# Designing a minibinder for the YeeJ Big-1 domain

The target is the Big-1 domain of the inverse autotransporter adhesin YeeJ from Escherichia coli O157:H7.

Target sequence: VASFIADPSTIAATNSDLSTLKATVEDGSGNLIEGLTVYFALKSGSATLTSLTAVTDQNGIATTSVRGAITGSVTVSAVTTAGGMQTVDITLV

Starting binder sequence: SKEEKIKELRELKEKFEKEKKKMSVKEKKELAKKFKKIAKEAGIDFGDFSDVDFSNPEQLEIFELIMKSVIQTLENELQ

Predicted complex (target, then binder):
């Protein structure tokens, strides 16, 4: 995983406000990888991922969303069989 | 019930974590298949693990992360 972002990185703890999570996957030469499954996992915190997996598109991007009902910090990881774990922090207020 | 499915999923995760060093690749794949089936019955349908090499320790960590996440997600839904 070359990059992993959350937009927005701060959401309301209403269990309905979503942060969009995008993972970009590149091979060791910097080429975007289409058609690879990205596995999203809660590393810490209390939250719900709308999808635990996504397949990278033609731009090498796999997308999911997260929501939660408990204020605090949530860390989500994105991993692939191509290696390289990335994490992102979401703040629930 | 969803609570019973969560208990079954926890048992599979604990068995894998305890026994993974002595489990064959075939046994690991069968556990993963069972975990996926029970998770789907509990409301989480994720892709299979066909691209995971169960003989590779780094790729087994992916499977372990997913099991943790599925269980946490289902537990959060009970609240």
């Amino acid at each position: 995983v070359a990059s992993f972002i959350a937009d927005p990185s701060t959401i309301a703890a209403t269990n309905s406000d979503l942060s969009t999570l995008k993972a970009t996957v590149e091979d060791g030469s910097g080429n975007l990888i289409e058609g690879l499954t990205v596995y999203f996992a809660l590393k810490s915190g209390s939250a719900t991922l709308t999808s635990l997996t996504a397949v990278t598109d033609q731009n090498g991007i796999a997308t999911t969303s997260v929501r939660g009902a408990i204020t605090g910090s949530v860390t989500v990881s994105a991993v692939t069989t191509a290696g390289g774990m990335q994490t992102v922090d979401i703040t629930l207020v | 019930s969803k609570e019973e499915k969560i208990k079954e999923l926890r048992e599979l995760k604990e068995k894998f974590e305890k026994e993974k060093k002595k489990m064959s690749v075939k046994e690991k794949k069968e556990l993963a298949k069972k975990f996926k089936k029970i998770a789907k019955e509990a409301g989480i349908d994720f892709g299979d693990f066909s691209d995971v090499d169960f003989s590779n320790p780094e790729q087994l960590e992916i499977f372990e992360l997913i099991m943790k996440s599925v269980i946490q997600t289902l537990e959060n839904e009970l609240q």

Every structure and binding outcome here is predicted by computation rather than measured.

## Helix 3 and the scaffold around it

The first design is Q59D+S69T, both in the binder's helix 3. Q59 rests against target T81 and hydrogen-bonds to its backbone, while S69 touches target A41 and bonds to the backbone of target L42. Is this variant a stronger or weaker binder than the start?

Neither: it is predicted to be about on par, so the start remains the running best. D59 still touches target T81, and T69 meets target A41 and L52, but both backbone bonds disappear. Packing by threonine's extra methyl group may offset that loss.

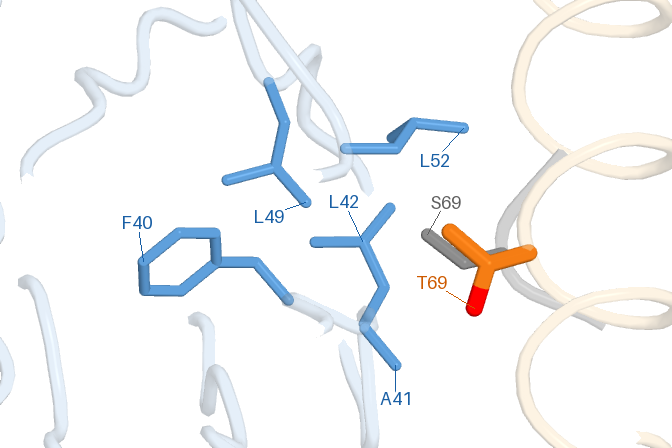
S69T beside target A41, L42 and L52, with the old side chain in gray, the new one in orange and target residues in blue. These views use one predicted model apiece and draw its polar contacts as dashes; a bond that most other predictions lack is treated as absent in the text.

K2R+L31F changes helices 1 and 2, at positions with no lasting target contact. Is this variant worse at binding than the running best?

No, the predictions are comparable, and the edits are left behind. Neither new side chain settles against the target, which probably explains the result, although binder I66 gains a contact with target L52.

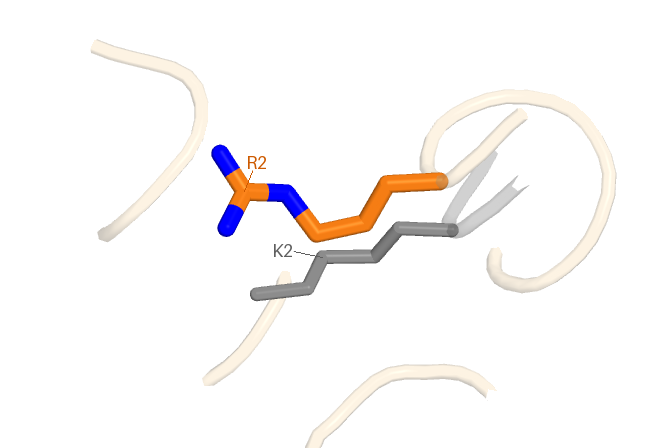
K2R, with no target residue near enough to be drawn.

D51H+I66F replaces two neighbors of target Y39. D51, in a binder loop, touches and hydrogen-bonds to it, while I66 leans on it from helix 3. Tighter or looser binding after these edits?

Looser, by prediction, and the pair is dropped. The binder cannot be placed reliably, so its new contacts are unknown. Two added rings might crowd the tyrosine, but either edit could be responsible.

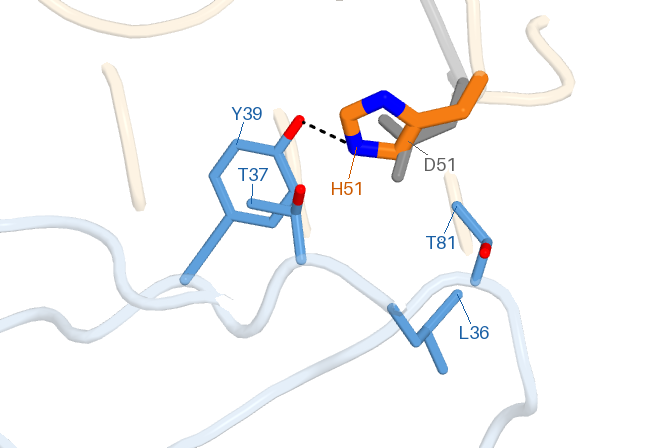
D51H near target T37, Y39 and T81.

## The target surface from L42 to L52

S69T+T73M edits successive turns of helix 3. S69 contacts target A41 and the L42 backbone, while T73 only grazes target L42 and T48. Does this variant bind more strongly or more weakly than the running best?

More strongly, in the prediction, and it becomes the running best. T69 keeps the backbone bond and fits against target A41 and L42. M73 stretches across target T48, L49 and L52. Its long, flexible side chain plausibly covers nonpolar surface that threonine cannot reach, though this design does not separate the two edits.

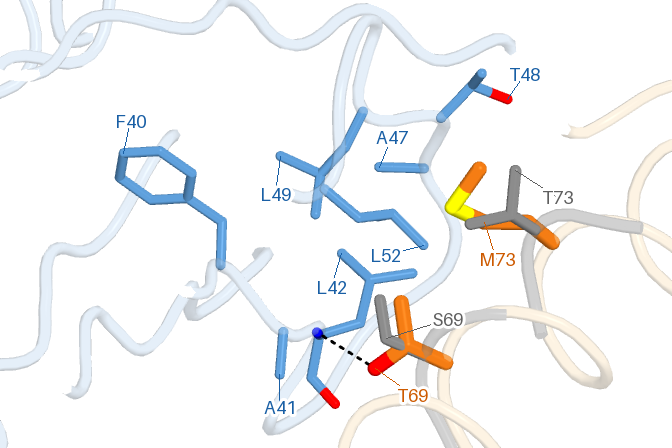
S69T+T73M beside target A41, L42, T48, L49 and L52.

Q59D+Q72N shortens two binder glutamines. Q59 touches target T81, and Q72, also in helix 3, lies against target L42 and bonds to the backbone of target G45. Is the variant worse at binding than the running best?

No, predicted binding is similar, and neither edit is kept. D59 and N72 still touch target T81 and L42, respectively. The G45 bond is lost, while the binder's G47 backbone gains one to target T53, so the G45 bond may be dispensable or compensated.

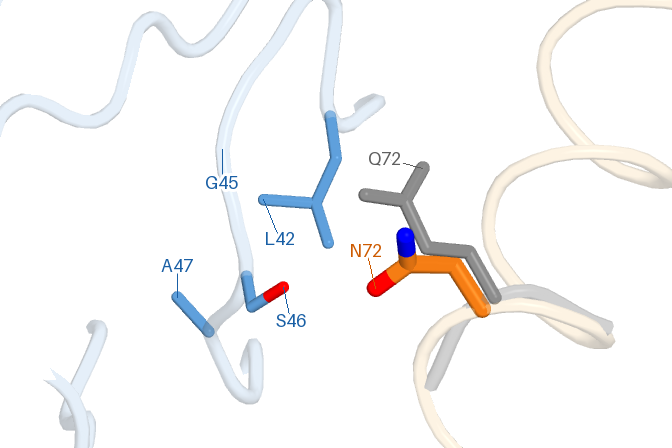
Q72N near target L42, G45 and S46.

V52Q+Q72V replaces the binder's loop valine, which touches target Y39, and again removes the glutamine contacting target L42 and G45. Tighter or looser binding after this swap?

Neither, really, as modeled, so the running best stands. Q52 hydrogen-bonds to target Y39, and V72 sits against target L42 and S46. With other contacts both gained and lost, the two positions seem able to trade packing and hydrogen bonding at little net cost.

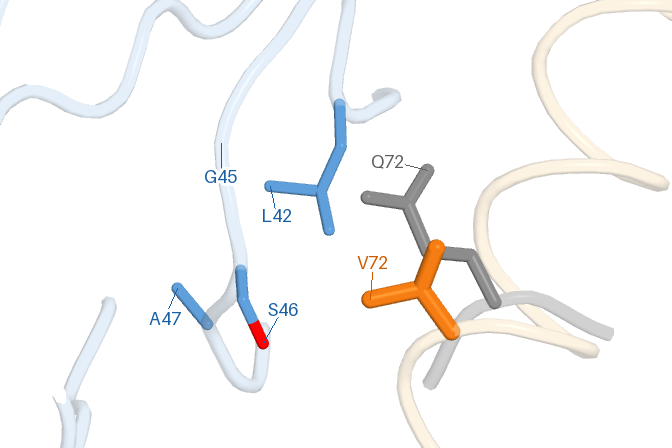
Q72V beside target L42, G45 and S46.

M73N puts a short amide in place of the binder methionine spanning target T48, L49 and L52. Is this a stronger or weaker binder than the running best?

It is predicted to be weaker, so M73 stays. N73 bonds to the backbone of target L49 but gives up the methionine's packing, and binder F46, F49 and V52 lose contacts too. An amide must shed water to make its bond, which likely repays less than covering this nonpolar patch.

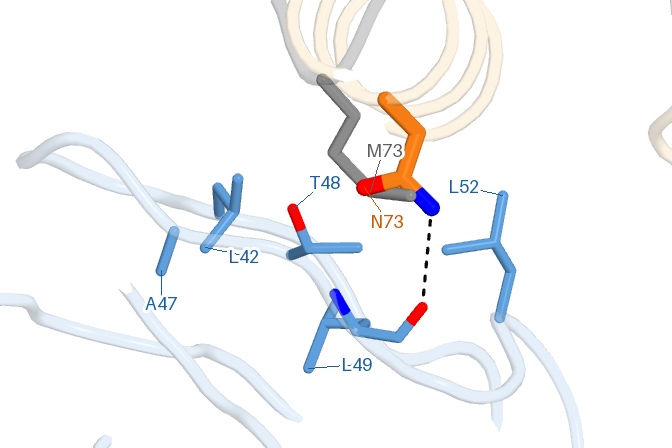
M73N beside target T48, L49 and L52.

## The strand face around target A41 and its flanking loops

K13F+L65M changes a helix 1 lysine with no stable target contact and a helix 3 leucine that just brushes target A41. Does it bind worse than the running best?

No, it is predicted to be slightly better, and both edits carry forward. F13 makes no lasting contact, while M65 settles onto target A41 and V79. Methionine's reach may suit these small nonpolar strand residues, but an indirect effect of F13 remains possible.

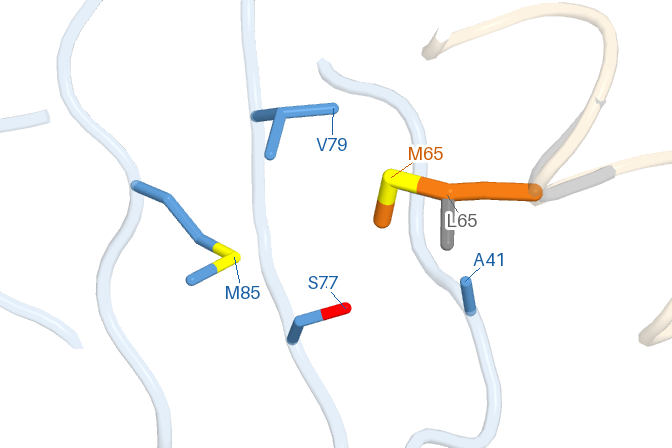
L65M near target A41, S77, V79 and M85.

M65L undoes one of those edits, removing the methionine that meets target A41 and V79 while retaining binder F13. Is binding tighter or looser?

Neither, really: the computed result is about the same, and the running best keeps M65. L65 only skims the two target residues. Any benefit from methionine's closer fit therefore seems small, and the previous gain cannot firmly be assigned to it.

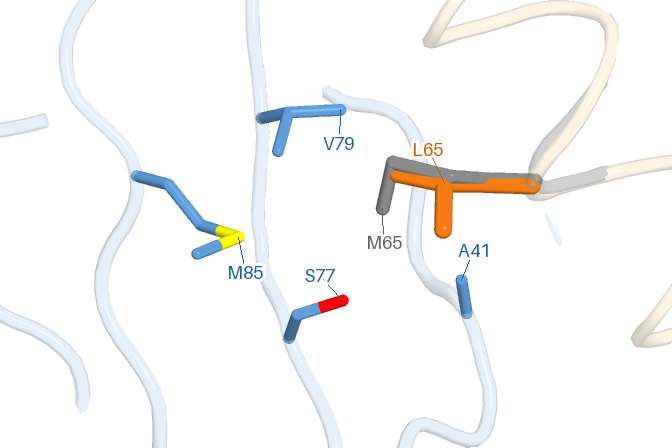
M65L opposite target A41 and V79.

In the running best, binder D51 bonds to target T37, and I66 touches target Y39 and L52. Is D51H+I66L worse at binding?

No, the two are expected to bind comparably, and the edits are set aside. H51 hardly reaches target T81, and L66 retains only the Y39 contact, while the binder's D48 backbone gains a bond to that tyrosine. Histidine's acceptance here suggests that bulky F66 was the trouble in D51H+I66F, although the surrounding binder has since changed.

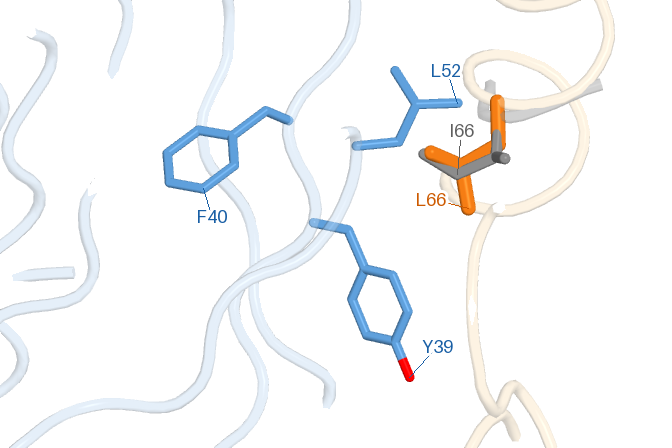
I66L near target Y39, F40 and L52.

T69S+M73T restores two starting residues. Binder T69 touches target A41, L42 and L52 and bonds to the L42 backbone, while M73 covers target T48, L49 and L52. Tighter or looser binding after the reversal?

Far looser, the prediction says, and the design is discarded. No dependable bound arrangement emerges. Shrinking both side chains probably strips away a central patch of packing, consistent with the gain when they were enlarged together.

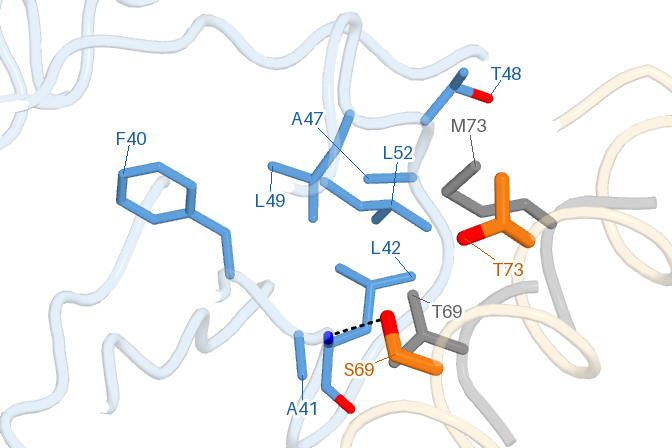
T69S+M73T with target A41, L42, T48, L49 and L52.

Q59E swaps an amide for a similarly sized acid where the binder touches target T81 and bonds to its backbone. Is the variant stronger or weaker than the running best?

Weaker, as computed, so Q59 remains. E59 touches T81 without the bond, and distant binder M73 loses its packing. Q59D also introduced a charge and lacked the bond, yet both designs containing it held level. The longer acid may shift helix 3, but the local contacts do not explain the difference.

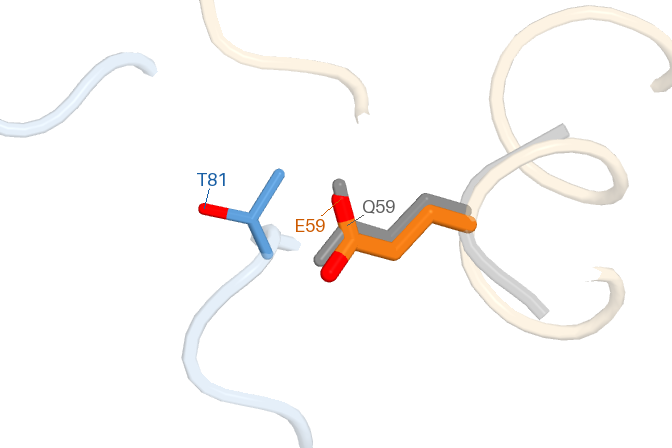
Q59E next to target T81.

V52F+M73I enlarges the binder valine on target Y39 and puts a branched residue in place of the methionine on target T48, L49 and L52. Is it worse at binding than the running best?

Yes, it is predicted to be worse, and neither edit survives. I73 reaches target T48 and L52 but misses L49. F52 touches target Y39 and T81, both of which binder I62 loses. Shorter reach at 73, displacement of I62 by the ring, or both could account for this.

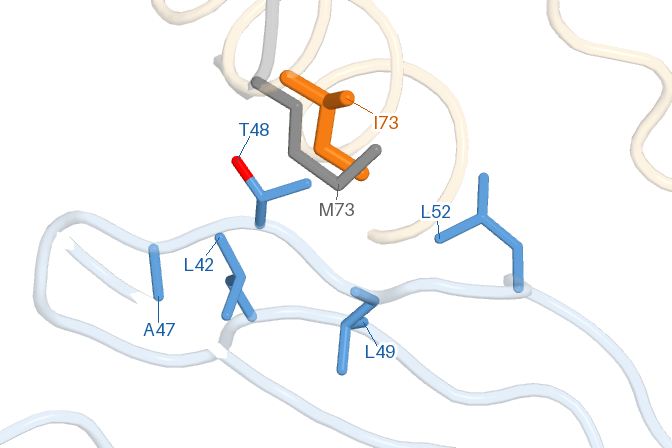
M73I beside target T48, L49 and L52.

T69D+N76K brings two charges into helix 3. T69 nestles among target A41, L42 and L52, and N76 touches and hydrogen-bonds to target S46. Does binding tighten or loosen?

It is predicted to loosen greatly, and the running best is unchanged. The modeled placement is too uncertain to show new contacts. Burying aspartate among nonpolar residues is likely costly, though replacing the asparagine may also matter.

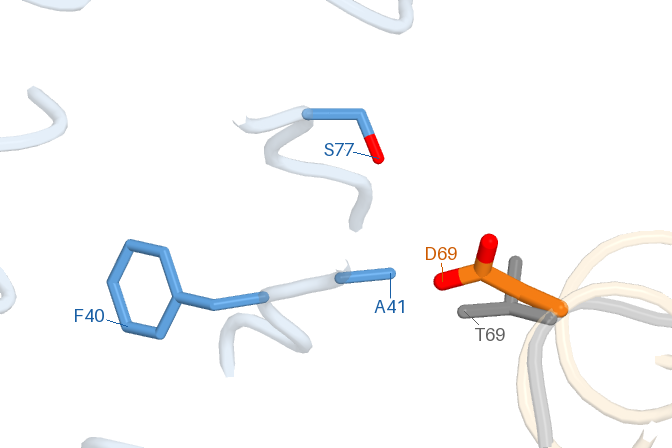
T69D near target F40, A41 and S77, with the old binder superimposed on the new pose.

## The binder loop at target Y39

F49M replaces a binder loop phenylalanine that rests on target Y39. Is this variant a stronger or weaker binder than the running best?

Stronger, by prediction, and it takes over as the running best. M49 keeps the contact with target Y39, and binder D51 now presses against that ring too. A flexible side chain may let the loop fit the tyrosine more closely than a rigid ring does.

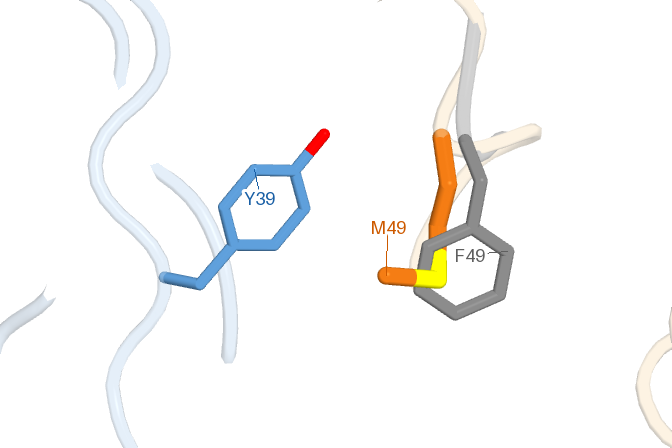
F49M against target Y39.

M49I+M65T replaces the binder methionines that meet target Y39 and target A41 and V79, respectively. Is the result worse at binding than the running best?

Yes, predicted binding is worse, and both methionines stay. I49 scarcely meets target Y39, T65 scarcely meets target A41, and binder D51 loses its hold on the tyrosine. Both replacements are shorter and branch near the backbone, so they probably lack reach, though their effects cannot be separated.

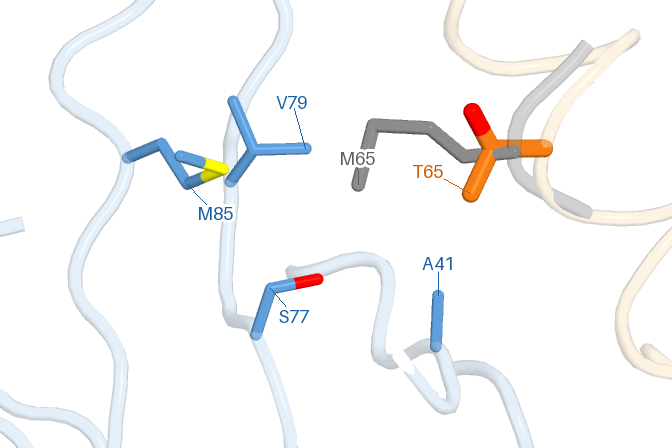
M65T near target A41 and V79.

## The whole interface

The best design overall is K13F+F49M+L65M+S69T+T73M. It is predicted to bind far better than the start, with a confidently modeled interface.

Final binder sequence: SKEEKIKELRELFEKFEKEKKKMSVKEKKELAKKFKKIAKEAGIDFGDMSDVDFSNPEQLEIFEMIMKTVIQMLENELQ

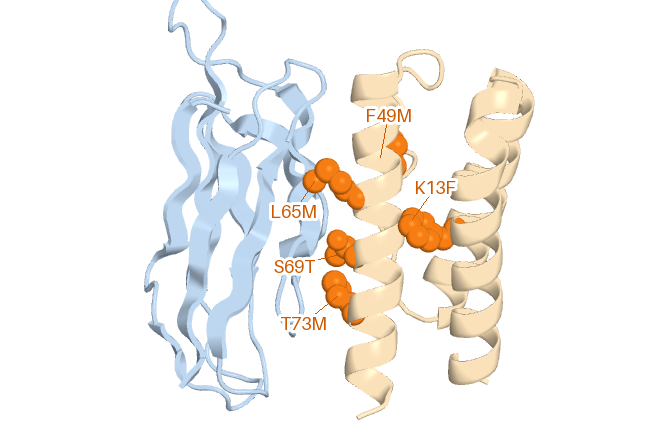
The final complex, with the target in pale blue, the binder in pale orange and side chains that differ from the start as orange spheres.

The predictions favor a binder helix that lays nonpolar side chains across the target's strands and neighboring loops. Binder position 73 prefers a long, flexible methionine reaching target T48 and L52. Beside it, threonine at 69 combines packing on target A41, L42 and L52 with a backbone hydrogen bond. Position 65 accepts methionine or leucine facing target A41 and V79.

Target Y39 is the other focus, surrounded by binder M49, D51, V52, I62 and I66, with methionine favored over phenylalanine at 49. Toward the edges, binder Q59 meets target T81, binder N76 bonds to target S46 and A47, and position 72 tolerates polar or nonpolar residues.

The predictions argue against asparagine at binder position 73 and glutamate at 59. On the less certain evidence of paired edits, they also disfavor shrinking 69 and 73 together, charges at 69 and 76, phenylalanine at 52 or 66, and short, branched side chains at 49 and 65.